Designing a minibinder for a CARD domain-containing protein from Plectus sambesii

Target sequence: MDELKQKAIKRHYANLVDCMNSLRVMDRLGHLLSLEEMDLIRKLQFTHQERTRELIAILLRKNEELRPFDCFIEALEDTDENHKTIAEAILKTYVCHLLVSSKCCKTFLTTAENMTMVLLSLRGAQERRFQMLEKLNTICKSLNSH

Starting binder: SNLSPKIRKRVQKILRETFIQEIINGLKKLDPKAKGMSDEETKQYARELLGEELFDQKVEQAAQIVN

Predicted structure:
Amino acid sequence: MDELKQKAIKRHYANLVDCMNSLRVMDRLGHLLSLEEMDLIRKLQFTHQERTRELIAILLRKNEELRPFDCFIEALEDTDENHKTIAEAILKTYVCHLLVSSKCCKTFLTTAENMTMVLLSLRGAQERRFQMLEKLNTICKSLNSH
Amino acid sequence: SNLSPKIRKRVQKILRETFIQEIINGLKKLDPKAKGMSDEETKQYARELLGEELFDQKVEQAAQIVN
């Protein structure tokens, strides 16, 4: 699994260990996991937490070409609303890591700052135009009085 | 990057929302007219200042950093 995707999952490791139903999530990963991997998680006298740790370890080791992160996000979302909330949090963390770790971060933030400055400049121009029109209106009213 | 089309679209939505929020935060910090506005009001204010089509184009371009 890609390093940034791994970091995003690891950021939520405690929450996953505490809150994820590993057996229900695993049931939606049958196309990714071998029967041996699934049997290992099911047959052992694991606690809930131990099964979750083992499932995460297996996922983190999967080849990126298998898209294990995408499969995991979708499996979480399809499980129930509580797992969907966890999936969304992991995905937002991944986006945050993309923005921090790449040269794209500087471009993304710089573009937002530049656009803010353009907007402020446009607001200033609108204010000056309004003040000019008020002056002209005052002048026009003055000229129309005897 | 190696994302499915479904997950890529969701990542792009998050990126658009983040970009818009940075603009909202910047305007609320620097423009007195925006300080009393909600986030949605500030977004619409920015869209009207720049032009809605150009604003939406810039937001979409910012979301293209995925791949």
């Amino acid at each position: 699994m890609d390093e940034l995707k791994q970091k995003a999952i690891k950021r939520h490791y405690a929450n996953l260990v505490d809150c994820m139903n590993s057996l229900r999530v695993m049931d939606r990963l049958g196309h990714l996991l071998s029967l041996e991997e699934m049997d290992l998680i099911r047959k052992l006298q694991f606690t809930h937490q131990e099964r979750t740790r083992e499932l995460i370890a297996i996922l983190l080791r999967k080849n990126e070409e298998l898209r294990p992160f995408d499969c995991f996000i979708e499996a979480l979302e399809d499980t129930d609303e509580n797992h969907k909330t966890i999936a969304e949090a992991i995905l937002k963390t991944y986006v945050c890591h993309l923005l921090v770790s790449s040269k794209c971060c500087k471009t993304f933030l710089t573009t937002a700052e530049n656009m803010t400055m353009v907007l402020l400049s446009l607001r200033g121009a609108q204010e000056r135009r309004f003040q000019m029109l008020e002056k002209l209106n005052t002048i026009c009213k003055s000229l129309n009085s005897h | 990057s190696n994302l499915s089309p479904k997950i890529r679209k969701r990542v792009q939505k998050i990126l658009r929302e983040t970009f818009i929020q940075e603009i909202i935060n910047g305007l609320k910090k620097l423009d007195p007219k925006a300080k009393g506005m909600s986030d949605e009001e500030t977004k619409q204010y920015a869209r009207e200042l720049l032009g809605e089509e150009l604003f939406d184009q810039k937001v979409e371009q910012a979301a293209q950093i995925v791949n």

All the structures and outcomes here are computed predictions, and none has been tested in the laboratory.

1. What does Ser1Lys + Glu22Val do to the binder, whose Ser1 grazes target Tyr94 and whose Glu22 rests on target Leu109? Predicted affinity is essentially unchanged, so the starting design remains the reference. Lys1 finds no lasting partner, and Val22 moves over to target Ala112, apparently trading one contact for another.

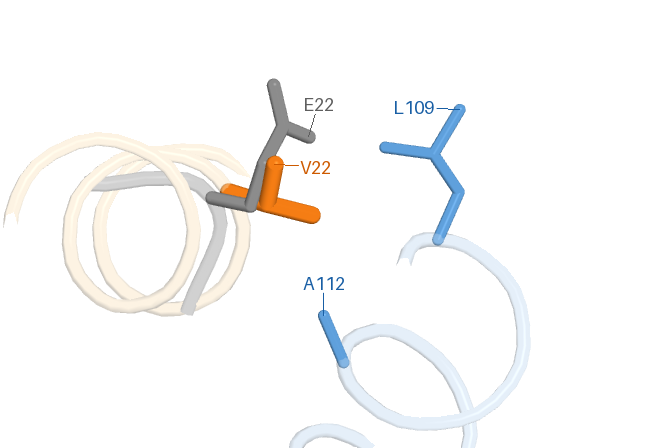
Glu22Val beside target Leu109 and Ala112, with the old side chain in gray, the new one in orange and the target's residues in blue. Throughout, dashed lines are the polar contacts of just the one model drawn; only those that persist from model to model count as bonds in the text.

2. Binder Ile7 sits against target Asp70 and Ile73, and Ile65 against target Cys104: how does Ile7Met + Ile65Leu fare? Predicted affinity increases, and this candidate becomes the reference. Met7 keeps both partners and also reaches target Leu91, while Leu65 only brushes the patch around target Thr107. The longer, flexible methionine may fill its site better, though the edits come together and share the credit.

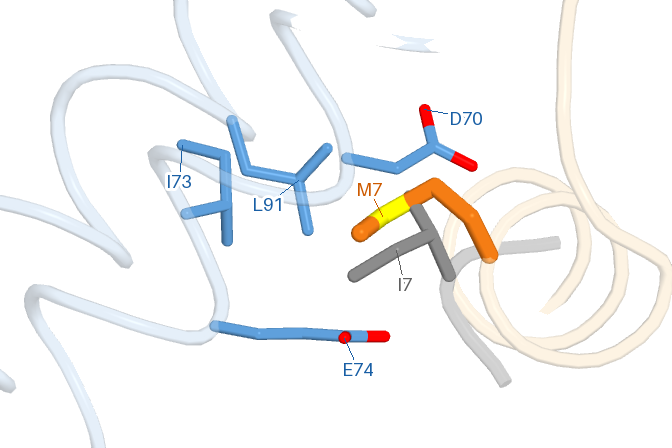
Ile7Met with target Asp70, Ile73, Glu74 and Leu91.

3. What follows from Arg10Glu + Leu65Ile, given that Arg10 forms a salt bridge with target Glu77 and leans on Leu91, while Leu65 lightly touches the target near Thr107? Predicted affinity decreases. Ile65 settles against target Cys104 and Phe108, but Glu10 places a negative charge beside Glu77. Turning attraction into repulsion is the likely cost.

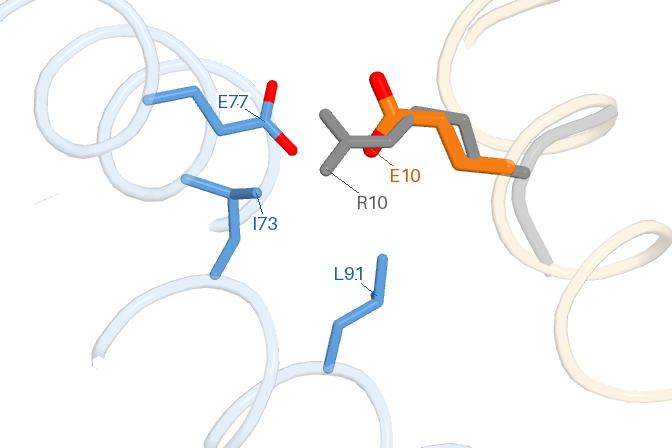
Arg10Glu with target Ile73, Glu77 and Leu91.

4. How about Leu3Gln + Glu22Met, replacing binder residues that rest on target Tyr94 and Leu109, respectively? The pair increases predicted affinity and is carried into the reference. Gln3 makes only glancing contacts, whereas Met22 spans target Phe108, Leu109 and Ala112. A long nonpolar side chain plausibly suits this greasy patch better than a charged one, and covers more of it than valine.

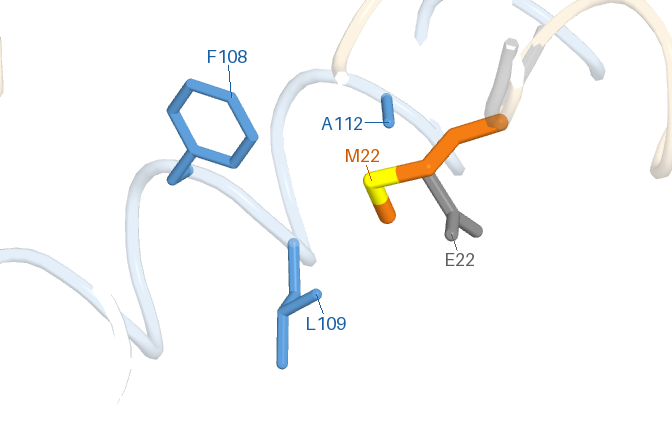
Glu22Met with target Phe108, Leu109 and Ala112.

5. Binder Asn2 hydrogen-bonds to target Arg67, and Val66 lies against target Leu98 and Phe108; what comes of Asn2Lys + Val66Ala? The result is a decrease in predicted affinity. Lys2 loses the hydrogen bond and brings a positive charge toward the arginine, while the smaller Ala66 retains only Phe108. Either loss could be responsible.

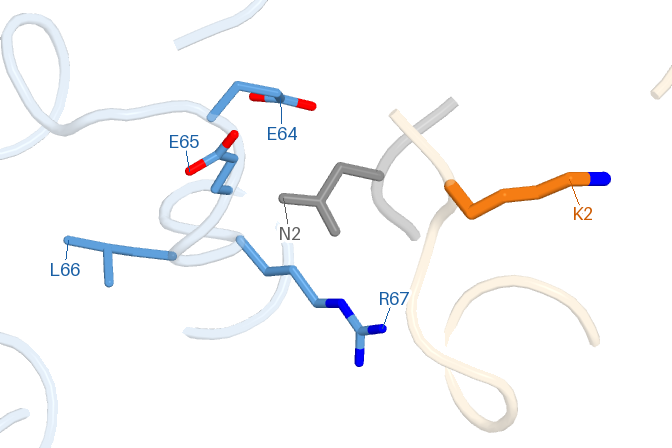
Asn2Lys with target Glu64, Glu65, Leu66 and Arg67.

6. What happens with Gln3Leu + Met22Asp, where Gln3 skims target Arg67, Asp70 and Tyr94, and Met22 covers target Phe108, Leu109 and Ala112? Predicted affinity decreases. Leu3 regains Tyr94, but Asp22 hardly reaches the target, and binder Ile23 loses target Ala112. A short, charged side chain is probably a poor cover for this nonpolar surface.

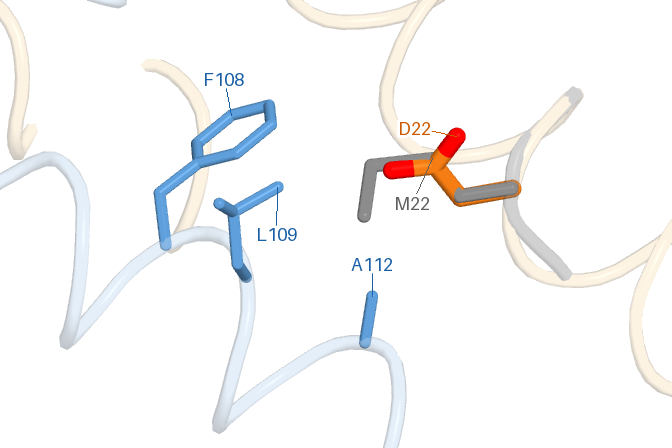
Met22Asp with target Phe108, Leu109 and Ala112.

7. Binder Ile14 contacts target Leu91, Lys92 and Val95, while Asp31 touches target Leu120 and forms a salt bridge with Arg123. Where does Ile14Trp + Asp31Trp lead? Predicted affinity holds about level, and the reference stays. Trp14 keeps the old partners and adds target Glu88; Trp31 lies against Arg123 without the salt bridge. Both sites seem to have room for bulk, with gains perhaps offsetting losses.

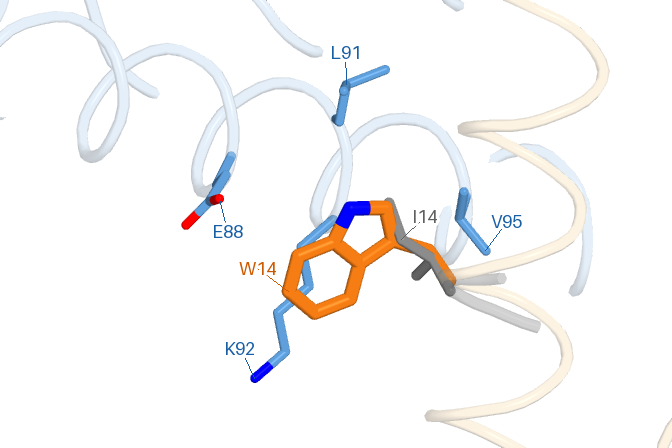
Ile14Trp with target Glu88, Leu91, Lys92 and Val95.

8. What is the effect of Ile14Lys + Leu15Glu, when both original residues rest on target Val95 and Ile14 also meets Leu91 and Lys92? This candidate decreases predicted affinity. Lys14 gains a salt bridge with target Glu88, but Glu15 only grazes target Val95, Leu99 and Phe108. The new ion pair apparently cannot repay the cost of putting charges on a largely hydrophobic face.

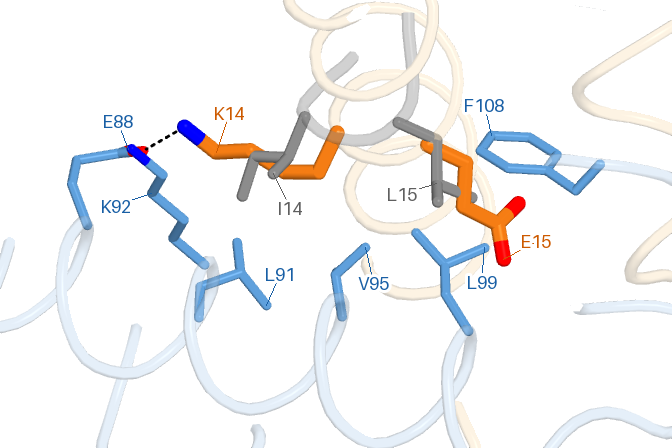
Ile14Lys + Leu15Glu with target Glu88, Leu91, Lys92, Val95, Leu99 and Phe108.

9. Binder Ala46 meets target Leu119, and Ala62 just brushes target Phe108 and Thr111: what does Ala46Leu + Ala62Phe bring? Predicted affinity decreases sharply. Leu46 stays on Leu119 and Phe62 reaches target Leu99 and Phe108, yet binder Leu27 loses target Leu120 and binder Phe55 loses target Met115. The larger side chains may wedge the helices out of their close fit.

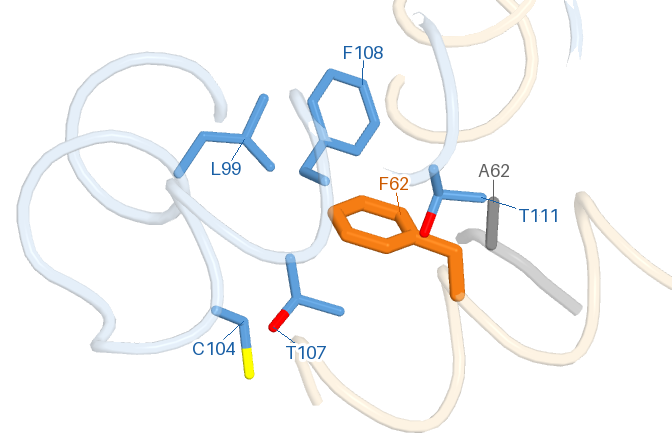
Ala62Phe with target Leu99, Cys104, Thr107, Phe108 and Thr111.

10. How does Arg10Glu + Phe55Glu turn out, with Arg10 paired to target Glu77 and Phe55 resting on target Met115? There is a large decrease in predicted affinity. Glu10 again faces a like charge, Glu55 has no stable partner, and binder Phe19 and Lys58 also let go of Met115. The drop exceeds that of candidate 3, which suggests that the packing around Met115 matters too.

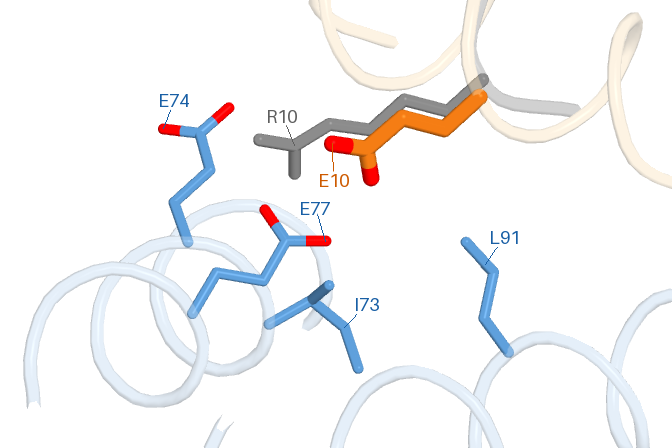
Arg10Glu with target Ile73, Glu74, Glu77 and Leu91.

11. Binder Leu49 lies against target Leu119 and Arg123, and Leu65 now against target Thr107. What does Leu49Lys + Leu65Tyr do? Predicted affinity decreases steeply. Lys49 hydrogen-bonds to the backbone of Leu119 and touches target Leu122, while Tyr65 adds target Thr111; binder Leu27 loses target Leu120. These contacts do not readily explain so large a fall, although a lysine among leucines and near an arginine may be costly.

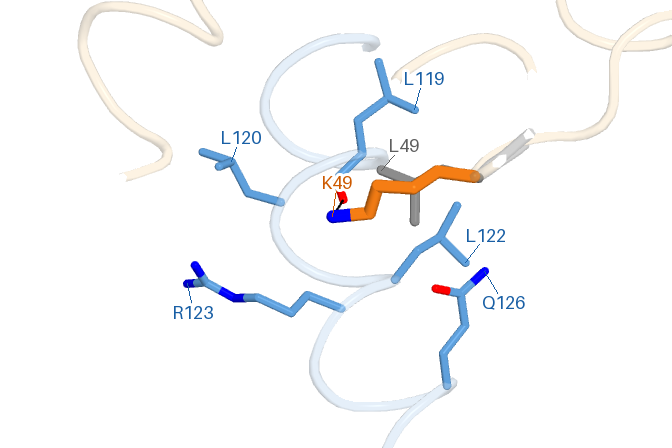
Leu49Lys with target Leu119, Leu120, Leu122, Arg123 and Gln126.

12. What about Phe19Tyr + Met22Gln, where Phe19 nestles among target Phe108, Thr111, Ala112 and Met115, and Met22 covers target Phe108, Leu109 and Ala112? A large decrease in predicted affinity follows. Tyr19 hydrogen-bonds to the backbone of Thr111 but loses Met115, and Gln22 keeps only Leu109. Both edits add polar groups to the nonpolar middle of the interface, where shedding their water probably costs more than the new bond returns.

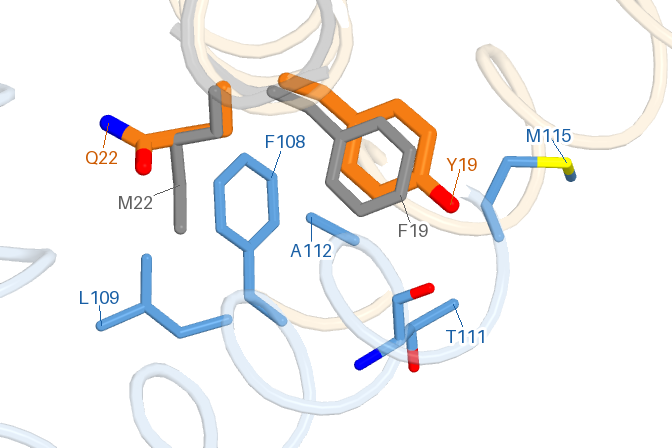
Phe19Tyr + Met22Gln with target Phe108, Leu109, Thr111, Ala112 and Met115.

13. With binder Asp31 on target Leu120 and Arg123, and Phe55 on target Met115, how does Asp31Ser + Phe55Trp compare? Predicted affinity decreases. Ser31 replaces the salt bridge to Arg123 with a hydrogen bond, and Trp55 still meets Met115. Since candidate 7 gives up that bridge with no net penalty, the cause may be serine's small size or a poorer fit for the bulkier ring at 55.

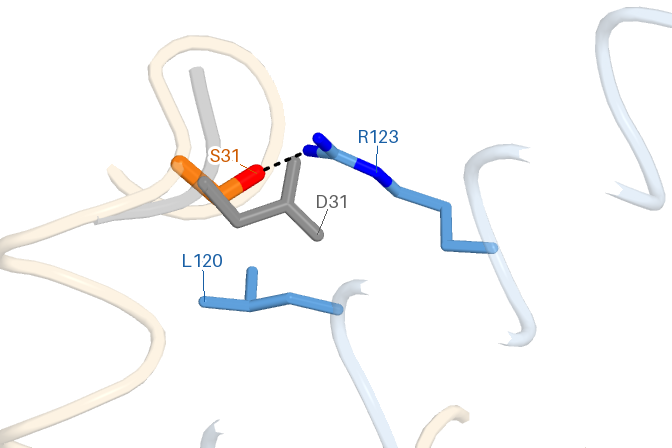
Asp31Ser with target Leu120 and Arg123.

14. Binder Gly26 scarcely touches target Thr116, and Leu30 rests on target Leu120; what results from Gly26Pro + Leu30Lys? Predicted affinity barely moves, and neither edit is kept. Pro26 sits against Thr116 and Lys30 stays on Leu120. Lysine's hydrocarbon stem can presumably stand in for leucine here, and proline, though often disruptive in a helix, appears tolerated.

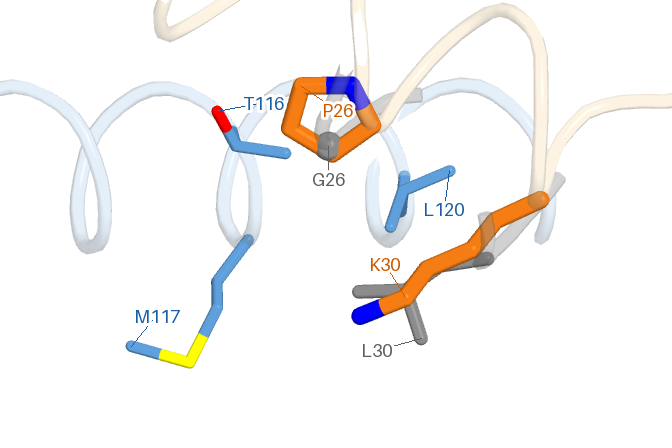
Gly26Pro + Leu30Lys with target Thr116, Met117 and Leu120.

15. What does Ser4Ile + Val11Asp do, given that Ser4 touches target Arg67 and hydrogen-bonds to Asp70 through both backbone and side chain, while Val11 lies on target Val95? It decreases predicted affinity greatly. Ile4 holds no lasting contact, Asp11 presses a charge against Val95, and binder Met7 loses target Ile73 and Leu91. Losing the polar anchor and burying an acid could both loosen this end of the first helix.

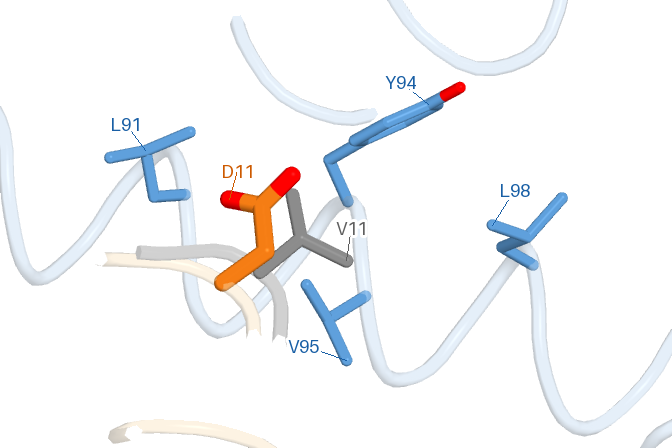
Val11Asp with target Leu91, Tyr94, Val95 and Leu98.

16. Binder Tyr45 grazes target Arg123, and Val66 contacts target Leu98 and Phe108: how does Tyr45Asp + Val66Thr fare? Predicted affinity stays about the same, leaving the reference in place. Asp45 forms a salt bridge with Arg123, while the more polar Thr66 drifts off the target. The gain and loss may cancel, or both positions may matter little.

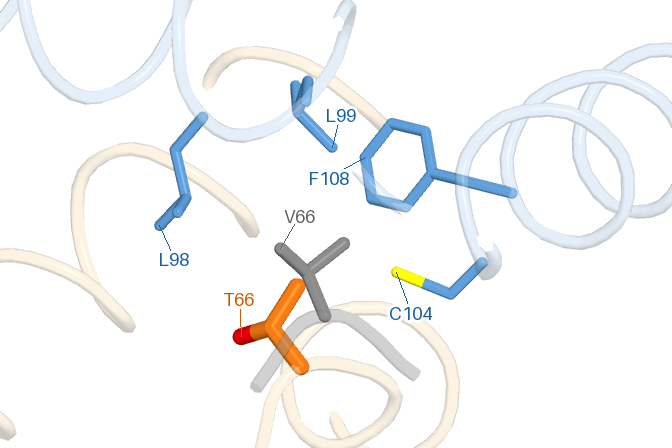
Val66Thr with target Leu98, Leu99, Cys104 and Phe108.

17. What comes of Gln3Leu + Thr18Ile, where Gln3 skims target Arg67, Asp70 and Tyr94, and Thr18 skims target Leu99 and Phe108? Predicted affinity increases, making this the new reference. Leu3 returns to Tyr94, Ile18 settles on Phe108, and binder Ser1 gains a hydrogen bond to Tyr94. Firmer nonpolar contact with these rings is the likely benefit, which also points to Asp22 as the liability in candidate 6.

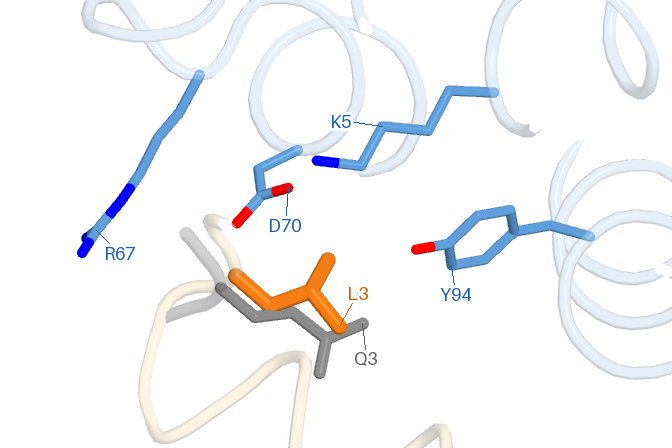
Gln3Leu with target Lys5, Arg67, Asp70 and Tyr94.

18. Binder Phe55 rests on target Met115, and Ala62 on target Phe108. What happens with Phe55Gln + Ala62Asn? Predicted affinity decreases by a wide margin. Neither new residue keeps a stable hold on the target, and binder Phe19 and Ile23 lose target Met115 and Ala112, respectively. As in candidate 10, polar replacements seem to unravel the hydrophobic cluster around Met115.

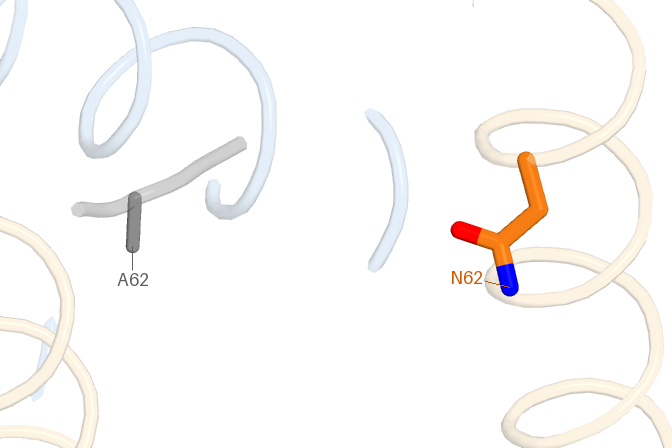
Ala62Asn, with the old binder laid onto the new pose and no target residue near enough to be drawn.

The best design is candidate 17, which differs from the start by Ile7Met + Thr18Ile + Glu22Met + Ile65Leu. Its predicted affinity is far higher than the starting binder's, and its interface is modelled with confidence.

Final binder: SNLSPKMRKRVQKILREIFIQMIINGLKKLDPKAKGMSDEETKQYARELLGEELFDQKVEQAAQLVN

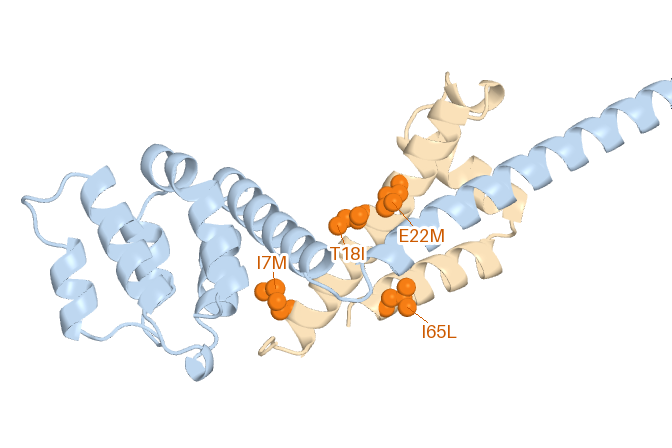
The final complex, with the target in pale blue, the binder in pale orange and the side chains that differ from the start as orange spheres.

So what does this target want from a binder? The predictions favor a long hydrophobic face, led by the binder's first helix. Met7, Val11, Ile14 and Leu15 cover the target's Ile73, Leu91 and Val95, with Leu3 on target Tyr94. In the middle, Ile18, Phe19, a long nonpolar Met22 and Ile23 cover target Phe108, Leu109, Ala112 and Met115, backed by Phe55 on Met115. Binder Leu27 and Leu49 continue the face onto target Leu119, with small residues at 46 and 62 and leucine at 65.

The favored polar contacts lie toward the ends: binder Asn2 with target Arg67, Ser4 with target Asp70, and a positive Arg10 with target Glu77. Binder positions 26, 30, 45 and 66 look more forgiving. With the caution that every edit was tested in a pair, the predictions argue against an acid at 10, charged or polar side chains at 11, 15, 19, 22, 49 and 55, and added bulk at 46 and 62 together. An extra hydrogen bond or salt bridge does not appear to make up for lost hydrophobic fit.